Designing a helical minibinder against a Neisseria DUF2247 protein

This site posed a problem of mixed chemistry. Aromatic and aliphatic side chains from the target's helices and strands lay among lysines, aspartates and exposed backbone, so a binder had to cover greasy surface without stranding polar groups. The target was a DUF2247 family protein from Neisseria, possibly a single domain of it. All structures and outcomes here were computed, and none was tested at the bench.

Target sequence: MMLKTNDIFFEFISKTWIKYKYMDDALSPLLQKGLVEVGNLLLLSELNDSRVIPAESLFDDIDKEVFINNFHSDDYLNSFQIEEHWINMILFCKNLKSYLPENRSYFVYMILSQTEYGVNFKMYKDREIEYLSENIDKYQQGIIQFKF

Starting binder: MKEKYKEEDLTSEGLEEAAEAFEKHGFIEFATFLRVAASLVKNPEDLDEATRKRIVKRLNELIEEYE

A model of the two together, with the target as the first chain:
Amino acid sequence: MMLKTNDIFFEFISKTWIKYKYMDDALSPLLQKGLVEVGNLLLLSELNDSRVIPAESLFDDIDKEVFINNFHSDDYLNSFQIEEHWINMILFCKNLKSYLPENRSYFVYMILSQTEYGVNFKMYKDREIEYLSENIDKYQQGIIQFKF
Amino acid sequence: MKEKYKEEDLTSEGLEEAAEAFEKHGFIEFATFLRVAASLVKNPEDLDEATRKRIVKRLNELIEEYE
């Protein structure tokens, strides 16, 4: 398991949290429907049910996973405070870890990145192919990466 | 409260202990992150090197502000 942050994220998170203990129920449907394995893909069931991959526009399994397992917190949360988006999405990743297959032979990346109005979530299996740069400090937005 | 943290202190138990101590003394803005990290991290090497150093630096800064 590895937890990785860039400097932009860490400077933000270390100075702005006051009180927060529980994930907002608006995210519960994404969590409670769990995960589904489709061939070699690990997908959020809720997002897989509502999306269609245009096969000719995606080249590898990570691209397919990131296309499906992708959402913005501002589509679910009503808060305009970015701090609430961050804590909710960090707690979402923590809770989603419990849904990962127990006997899996692979690691799973979950990536949170700040956007204009919230936090983006992406998830994909580790296939020893670089999706993000090893040096995430080069990116211009706050990023936290979980490797489960 | 501990006088100074080191990277080897960042075990699951060490992070939870730090979160509790800092929350008790009013440094709650960081305690939630420490508790999430404690639930995920067993050993310091579960954190990447830059993240470990940032956590230790911040923890020690907060101790100095507490006096």

In the starting model, the binder's second helix lay along mostly hydrophobic surface, the following loop paired backbone to backbone with target L3, and the third helix ran past target T5, D7 and F10. Each mutant was made from the best design so far and compared with it.

The first mutant, R54W, came out behind in the prediction. Binder R54 had formed salt bridges with target D7 and D137 and hydrogen-bonded to the backbone of target T5. Tryptophan gave no reliable pose, probably in part because a neutral ring cannot satisfy those carboxylates.

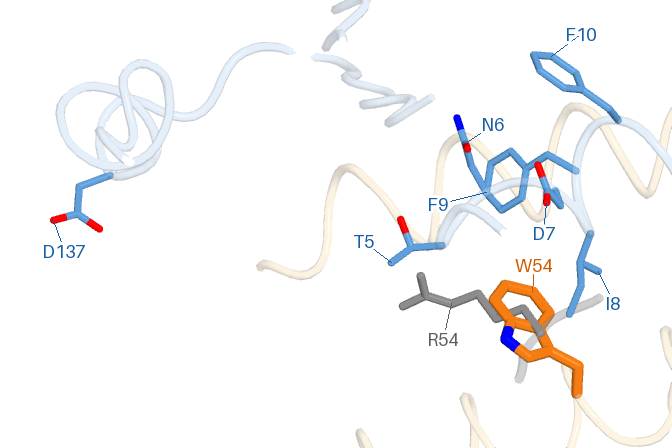
R54W near target T5, D7, F10 and D137, with the old side chain gray, the new one orange and the target blue. Here and below, any dashes link polar atoms that lie close in one sampled model; a bond that most other predictions lack is treated as absent in the text.

F33M with L47W was predicted to be very damaging. Binder F33, on the second helix, had sat against target L3, F9 and F10, and loop residue L47 against target L3. The complex could not be placed with confidence, and either the lost ring or the added bulk could have been responsible.

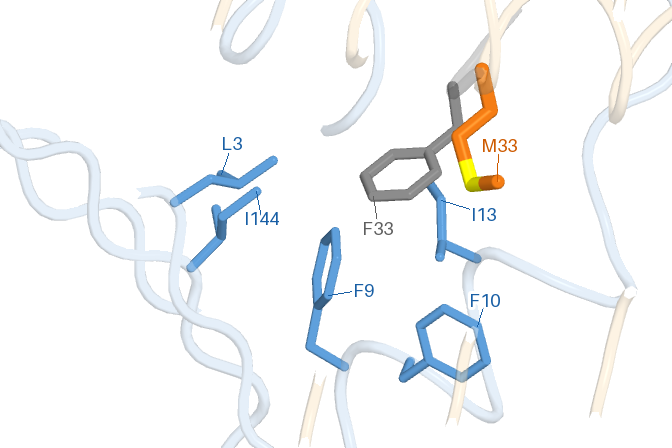
F33M, laid onto the earlier pose, with target L3, F9, F10, I13 and I144.

Together, I28L, L40F and R54K were predicted to strengthen binding. The binder shifted, and L28 met target W17 instead of I18 and K19. On the same helix, F40 kept target F146 and F148 and exchanged M1 and K97 for L3, I90 and K94, a plausible home for an aromatic ring. K54 held the salt bridge to target D7 but lost D137. All three swaps were kept, though none could be credited alone.

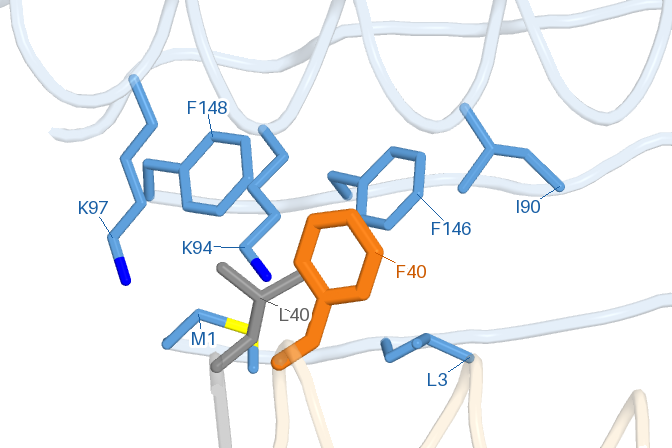
L40F among target L3, I90, K94, F146 and F148.

Computed binding went up with E29I plus K54R, and both were carried forward. The pose moved again. Binder E29 had lain along target K15, T16 and W17, whereas isoleucine reached I13, T16, E83 and I87, a greasier setting that presumably suited it. R54 recovered target D137, and binder H25 and G26 gained backbone hydrogen bonds to target W17 and I18.

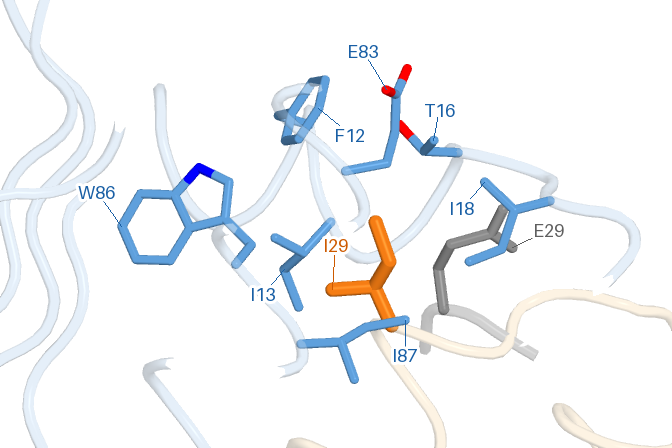
E29I with target I13, T16, E83 and I87, the old binder laid onto the new pose.

F33Q came out far behind in the prediction. The binder's ring had by then nestled among target L3, T5, F9, I13 and I144, and glutamine yielded no trustworthy complex. This lone swap suggested that the pocket tolerated a flexible polar amide poorly.

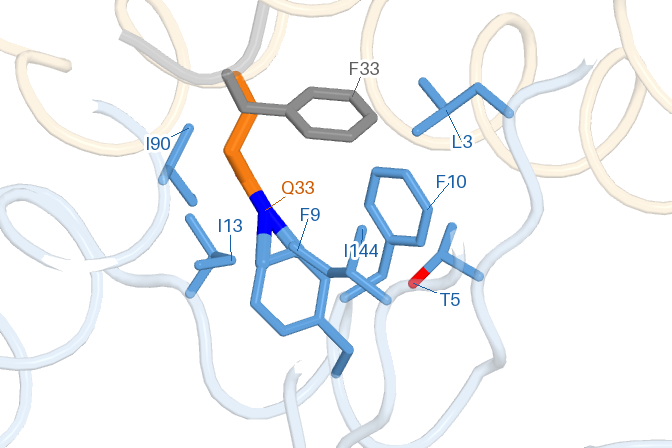
F33Q with target L3, T5, F9, I13 and I144.

Pairing H25R with L47N was predicted to weaken binding greatly. H25, on the binder's first helix, had bonded through its backbone to target W17, and L47 had covered target L3. No dependable pose remained. Losing that hydrophobic cover was a plausible cause, but the swaps were not separated.

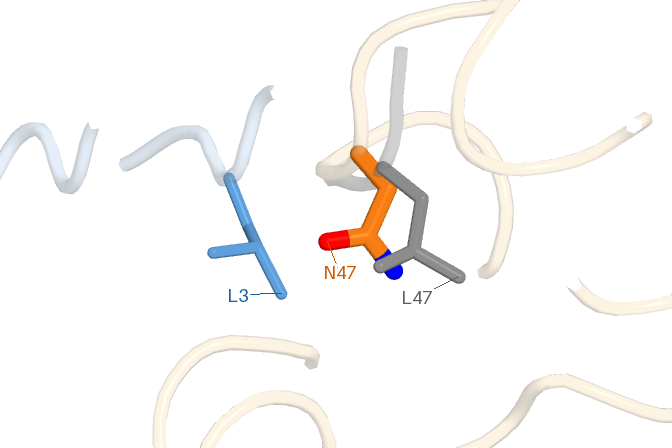
L47N beside target L3.

With F27N and T32W, computed binding fell sharply. Binder loop residue 27 let go of target K15, while W32 lay on target I87 and I90 rather than L91. The backbone bonds to target W17 and I18 disappeared, perhaps because the large indole displaced this end of the helix.

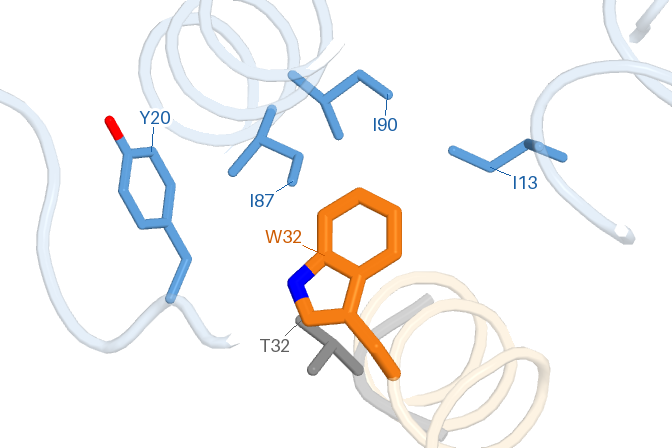
T32W with target I13, Y20, I87 and I90, the old binder laid onto the new pose.

F27N with R58I came out behind in the prediction. Binder N27 only grazed target I13, T16 and I18. On the third helix, I58 kept target F10 but lost arginine's hydrogen bond to the S14 backbone, which its side chain could not supply. F27N had now featured in two setbacks, though never alone.

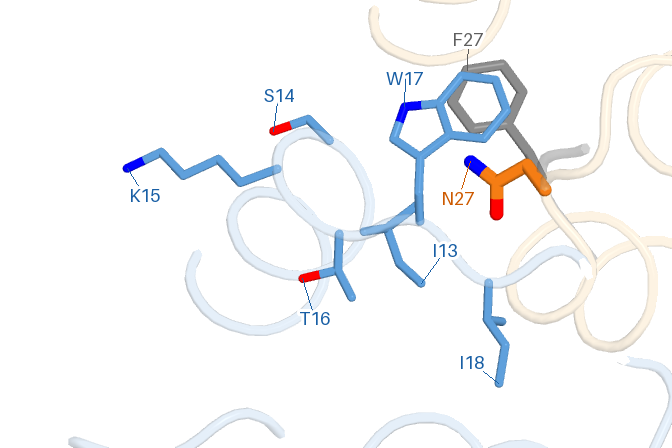
F27N near target I13, K15, T16 and I18.

The combination of V36D and R54K was predicted to be severely damaging. Binder V36 had rested on target I90, K94 and F146, R54 had bridged D7 and D137, and the mutant had no credible pose. Since K54 had been accommodated earlier, burying a carboxylate at 36 seemed the likelier culprit.

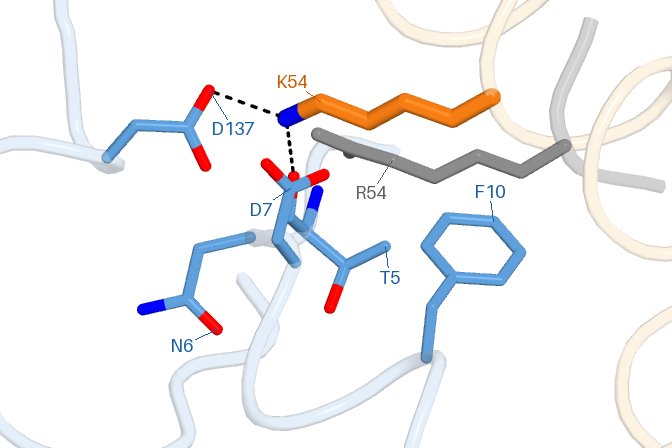
R54K with target T5, D7, F10 and D137.

I29L was predicted to be advantageous and was kept. Binder L29 retained target I13 and I87 and reached F12 and W86, while neighbouring F30 gained a backbone hydrogen bond to target I13. Leucine branches farther from the backbone than isoleucine, which may have suited both the helix and this aromatic recess.

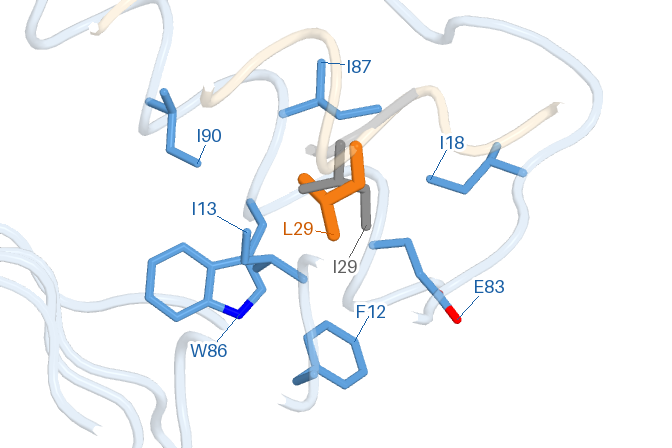
I29L among target F12, I13, W86 and I87.

Computed binding went down with I55L. Both isomers leaned on target F10 from the binder's third helix. Small gains appeared elsewhere and binder F30 lost its new backbone bond, but the contacts gave no clear explanation.

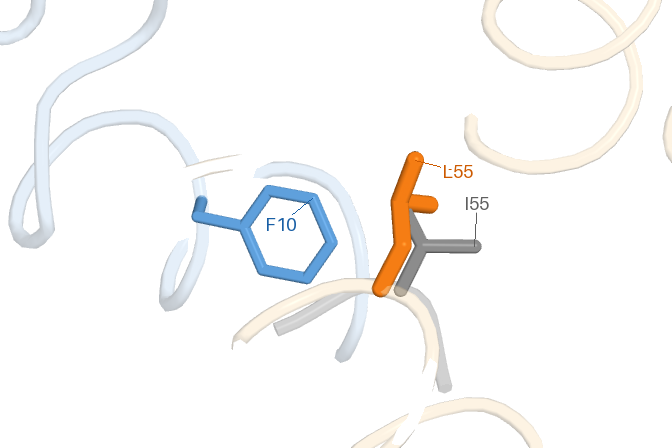
I55L beside target F10.

G26F with D46N was predicted to be tolerated, with essentially no change, and was not adopted. Binder F26 added packing against target W17 and K19, while N46 bonded to the backbone of target M1 in place of M2. Both loop positions kept their backbone pairing, with target I18 and L3 respectively, which may have mattered more than their side chains.

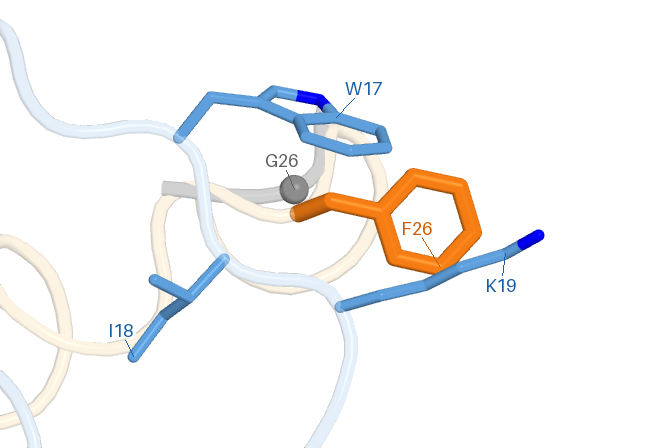
G26F with target W17, I18 and K19.

T32V and L59F together came out ahead in the prediction and joined the best design so far. Binder V32 touched target L91 just as threonine had, and position 59, on the third helix, made no lasting target contact with either residue. Replacing a hydroxyl with a methyl beside leucine could have helped, as could packing within the binder, but the contacts did not settle it.

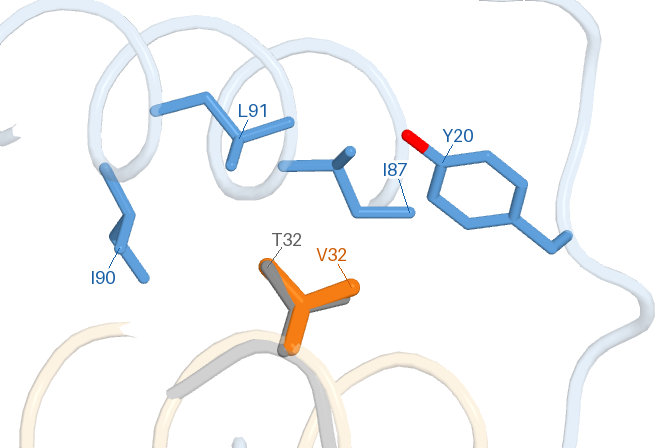
T32V near target Y20, I87, I90 and L91.

S39E left computed binding about level and was set aside. On the binder's second helix, serine had only brushed target K94. Glutamate lay against it without forming a salt bridge, while binder F40 gained target K94 but lost L3 and F146, so the changes may have cancelled.

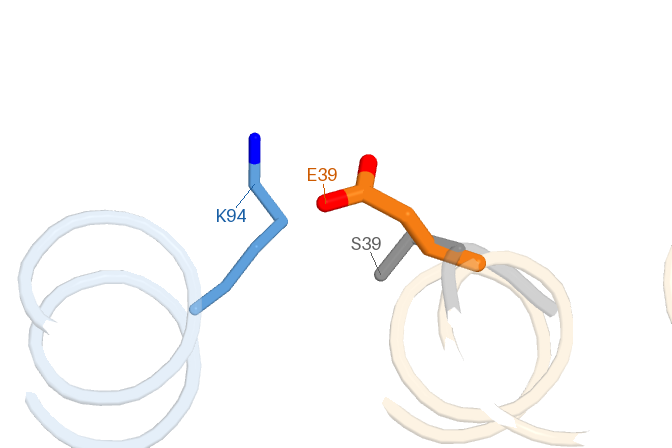
S39E beside target K94.

The mutant carrying L47Y, I55M and R58T was predicted to weaken binding drastically. Binder L47 had covered target L3, I55 and R58 had shared target F10, and R58 had also reached S14 and K15. With no convincing pose left, the loss could not be assigned to any one swap.

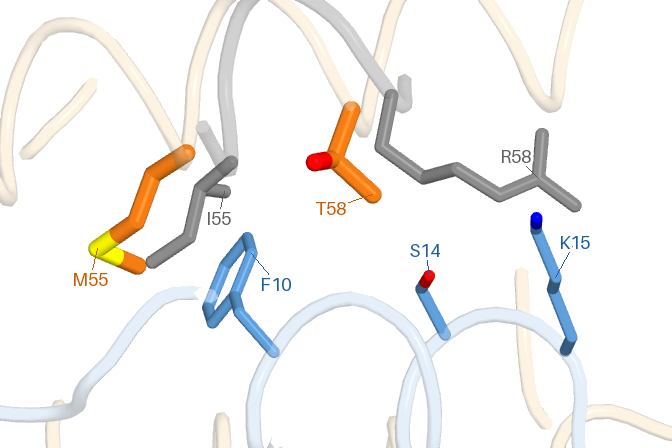
R58T and I55M with target F10, S14 and K15.

R54Y came out behind in the prediction. Binder Y54 still lay against target D7 and F10 and even hydrogen-bonded to D7, but the salt bridges and the bond to the T5 backbone were gone. As with tryptophan, a neutral ring seemed a poor substitute for positive charge.

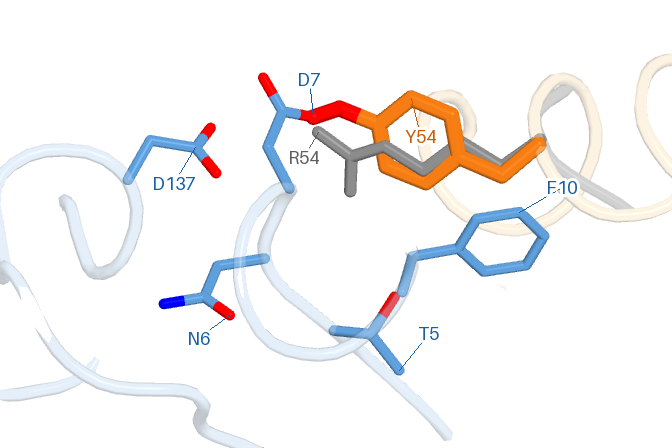
R54Y with target T5, D7, F10 and D137.

For D48K, computed binding dropped. The binder loop kept its backbone pairing with target L3 and added contact with M1, but the new lysine sat close to target K4. Repulsion between like charges was the probable cost.

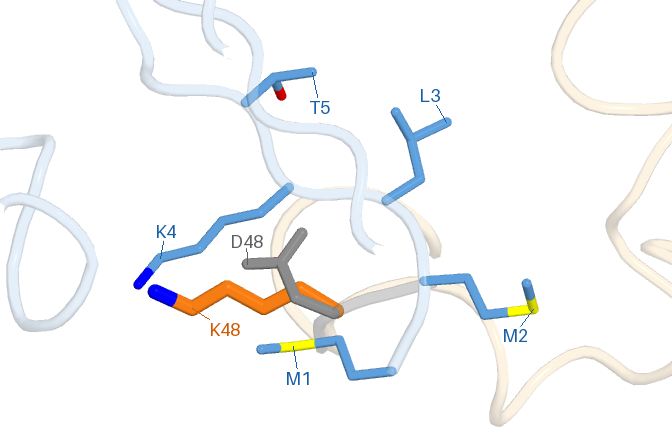
D48K near target M1, L3 and K4.

F27V, L47Y and R54T were jointly predicted to be highly damaging. These swaps altered the binder residues facing target K15, L3 and the D7/D137 pair, respectively, and the pose became uncertain. Threonine could not have supplied the salt bridges, though the other swaps may also have contributed.

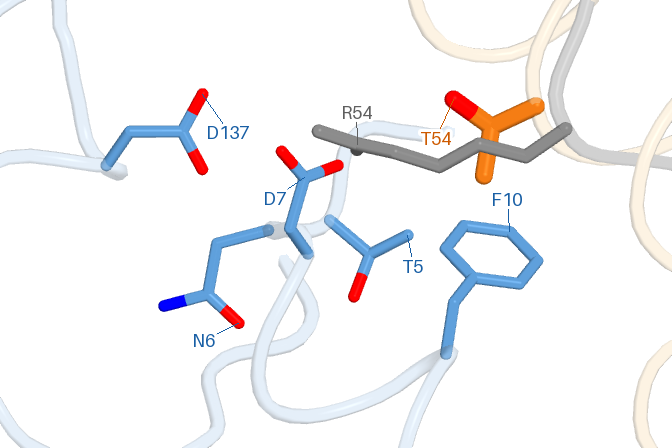
R54T with target T5, D7, F10 and D137.

L28K with F33H came out far behind in the prediction. Binder L28 had lain on target I18 and Y20, whereas lysine hardly reached I18. H33 kept target L3 and F9 and picked up I13, but lost T5 and I144. Both swaps put polar groups against hydrophobic surface, a likely source of the penalty.

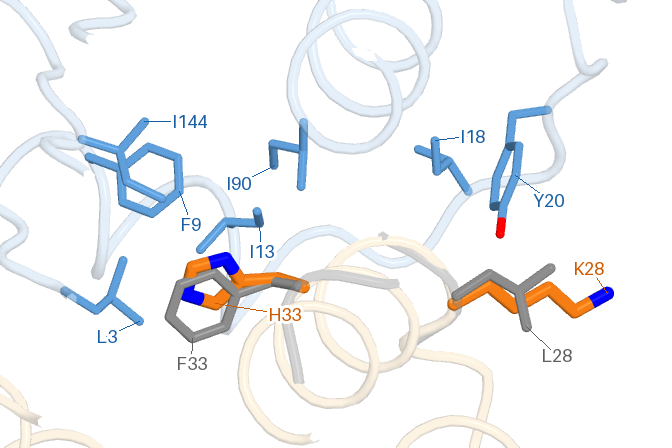
F33H and L28K with target L3, F9, I13, I18, Y20 and I144.

The best design overall carried I28L, E29L, T32V, L40F and L59F, with arginine restored at 54. It came out far ahead of the start in the prediction, with a confidently modelled interface.

Final binder: MKEKYKEEDLTSEGLEEAAEAFEKHGFLLFAVFLRVAASFVKNPEDLDEATRKRIVKRFNELIEEYE

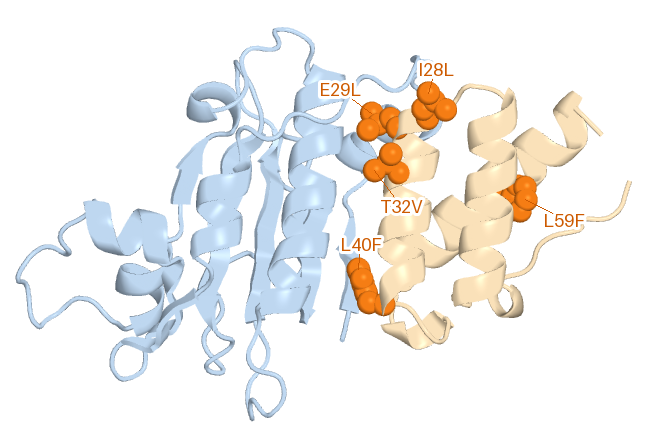
The final complex, with the target pale blue, the binder pale orange and side chains that differ from the start as orange spheres.

The predictions favored a hydrophobic face on the binder's second helix, with leucine at 29 against target F12 and W86 and phenylalanine at 33 against target L3, F9 and I144. Binder L28, V32, V36, F40 and L47 extended that cover, although their support came only from combined swaps. On the third helix, the models favored arginine at 54 for target D7 and D137 and isoleucine at 55 on target F10, and the best design retained R58 at the target's S14 backbone. Backbone pairing with target L3 and I18 secured the edges. The things to avoid were polar replacements on the hydrophobic face, neutral rings at binder 54, positive charge at 48 beside target K4 and, less certainly, large aromatics at 32 or 47.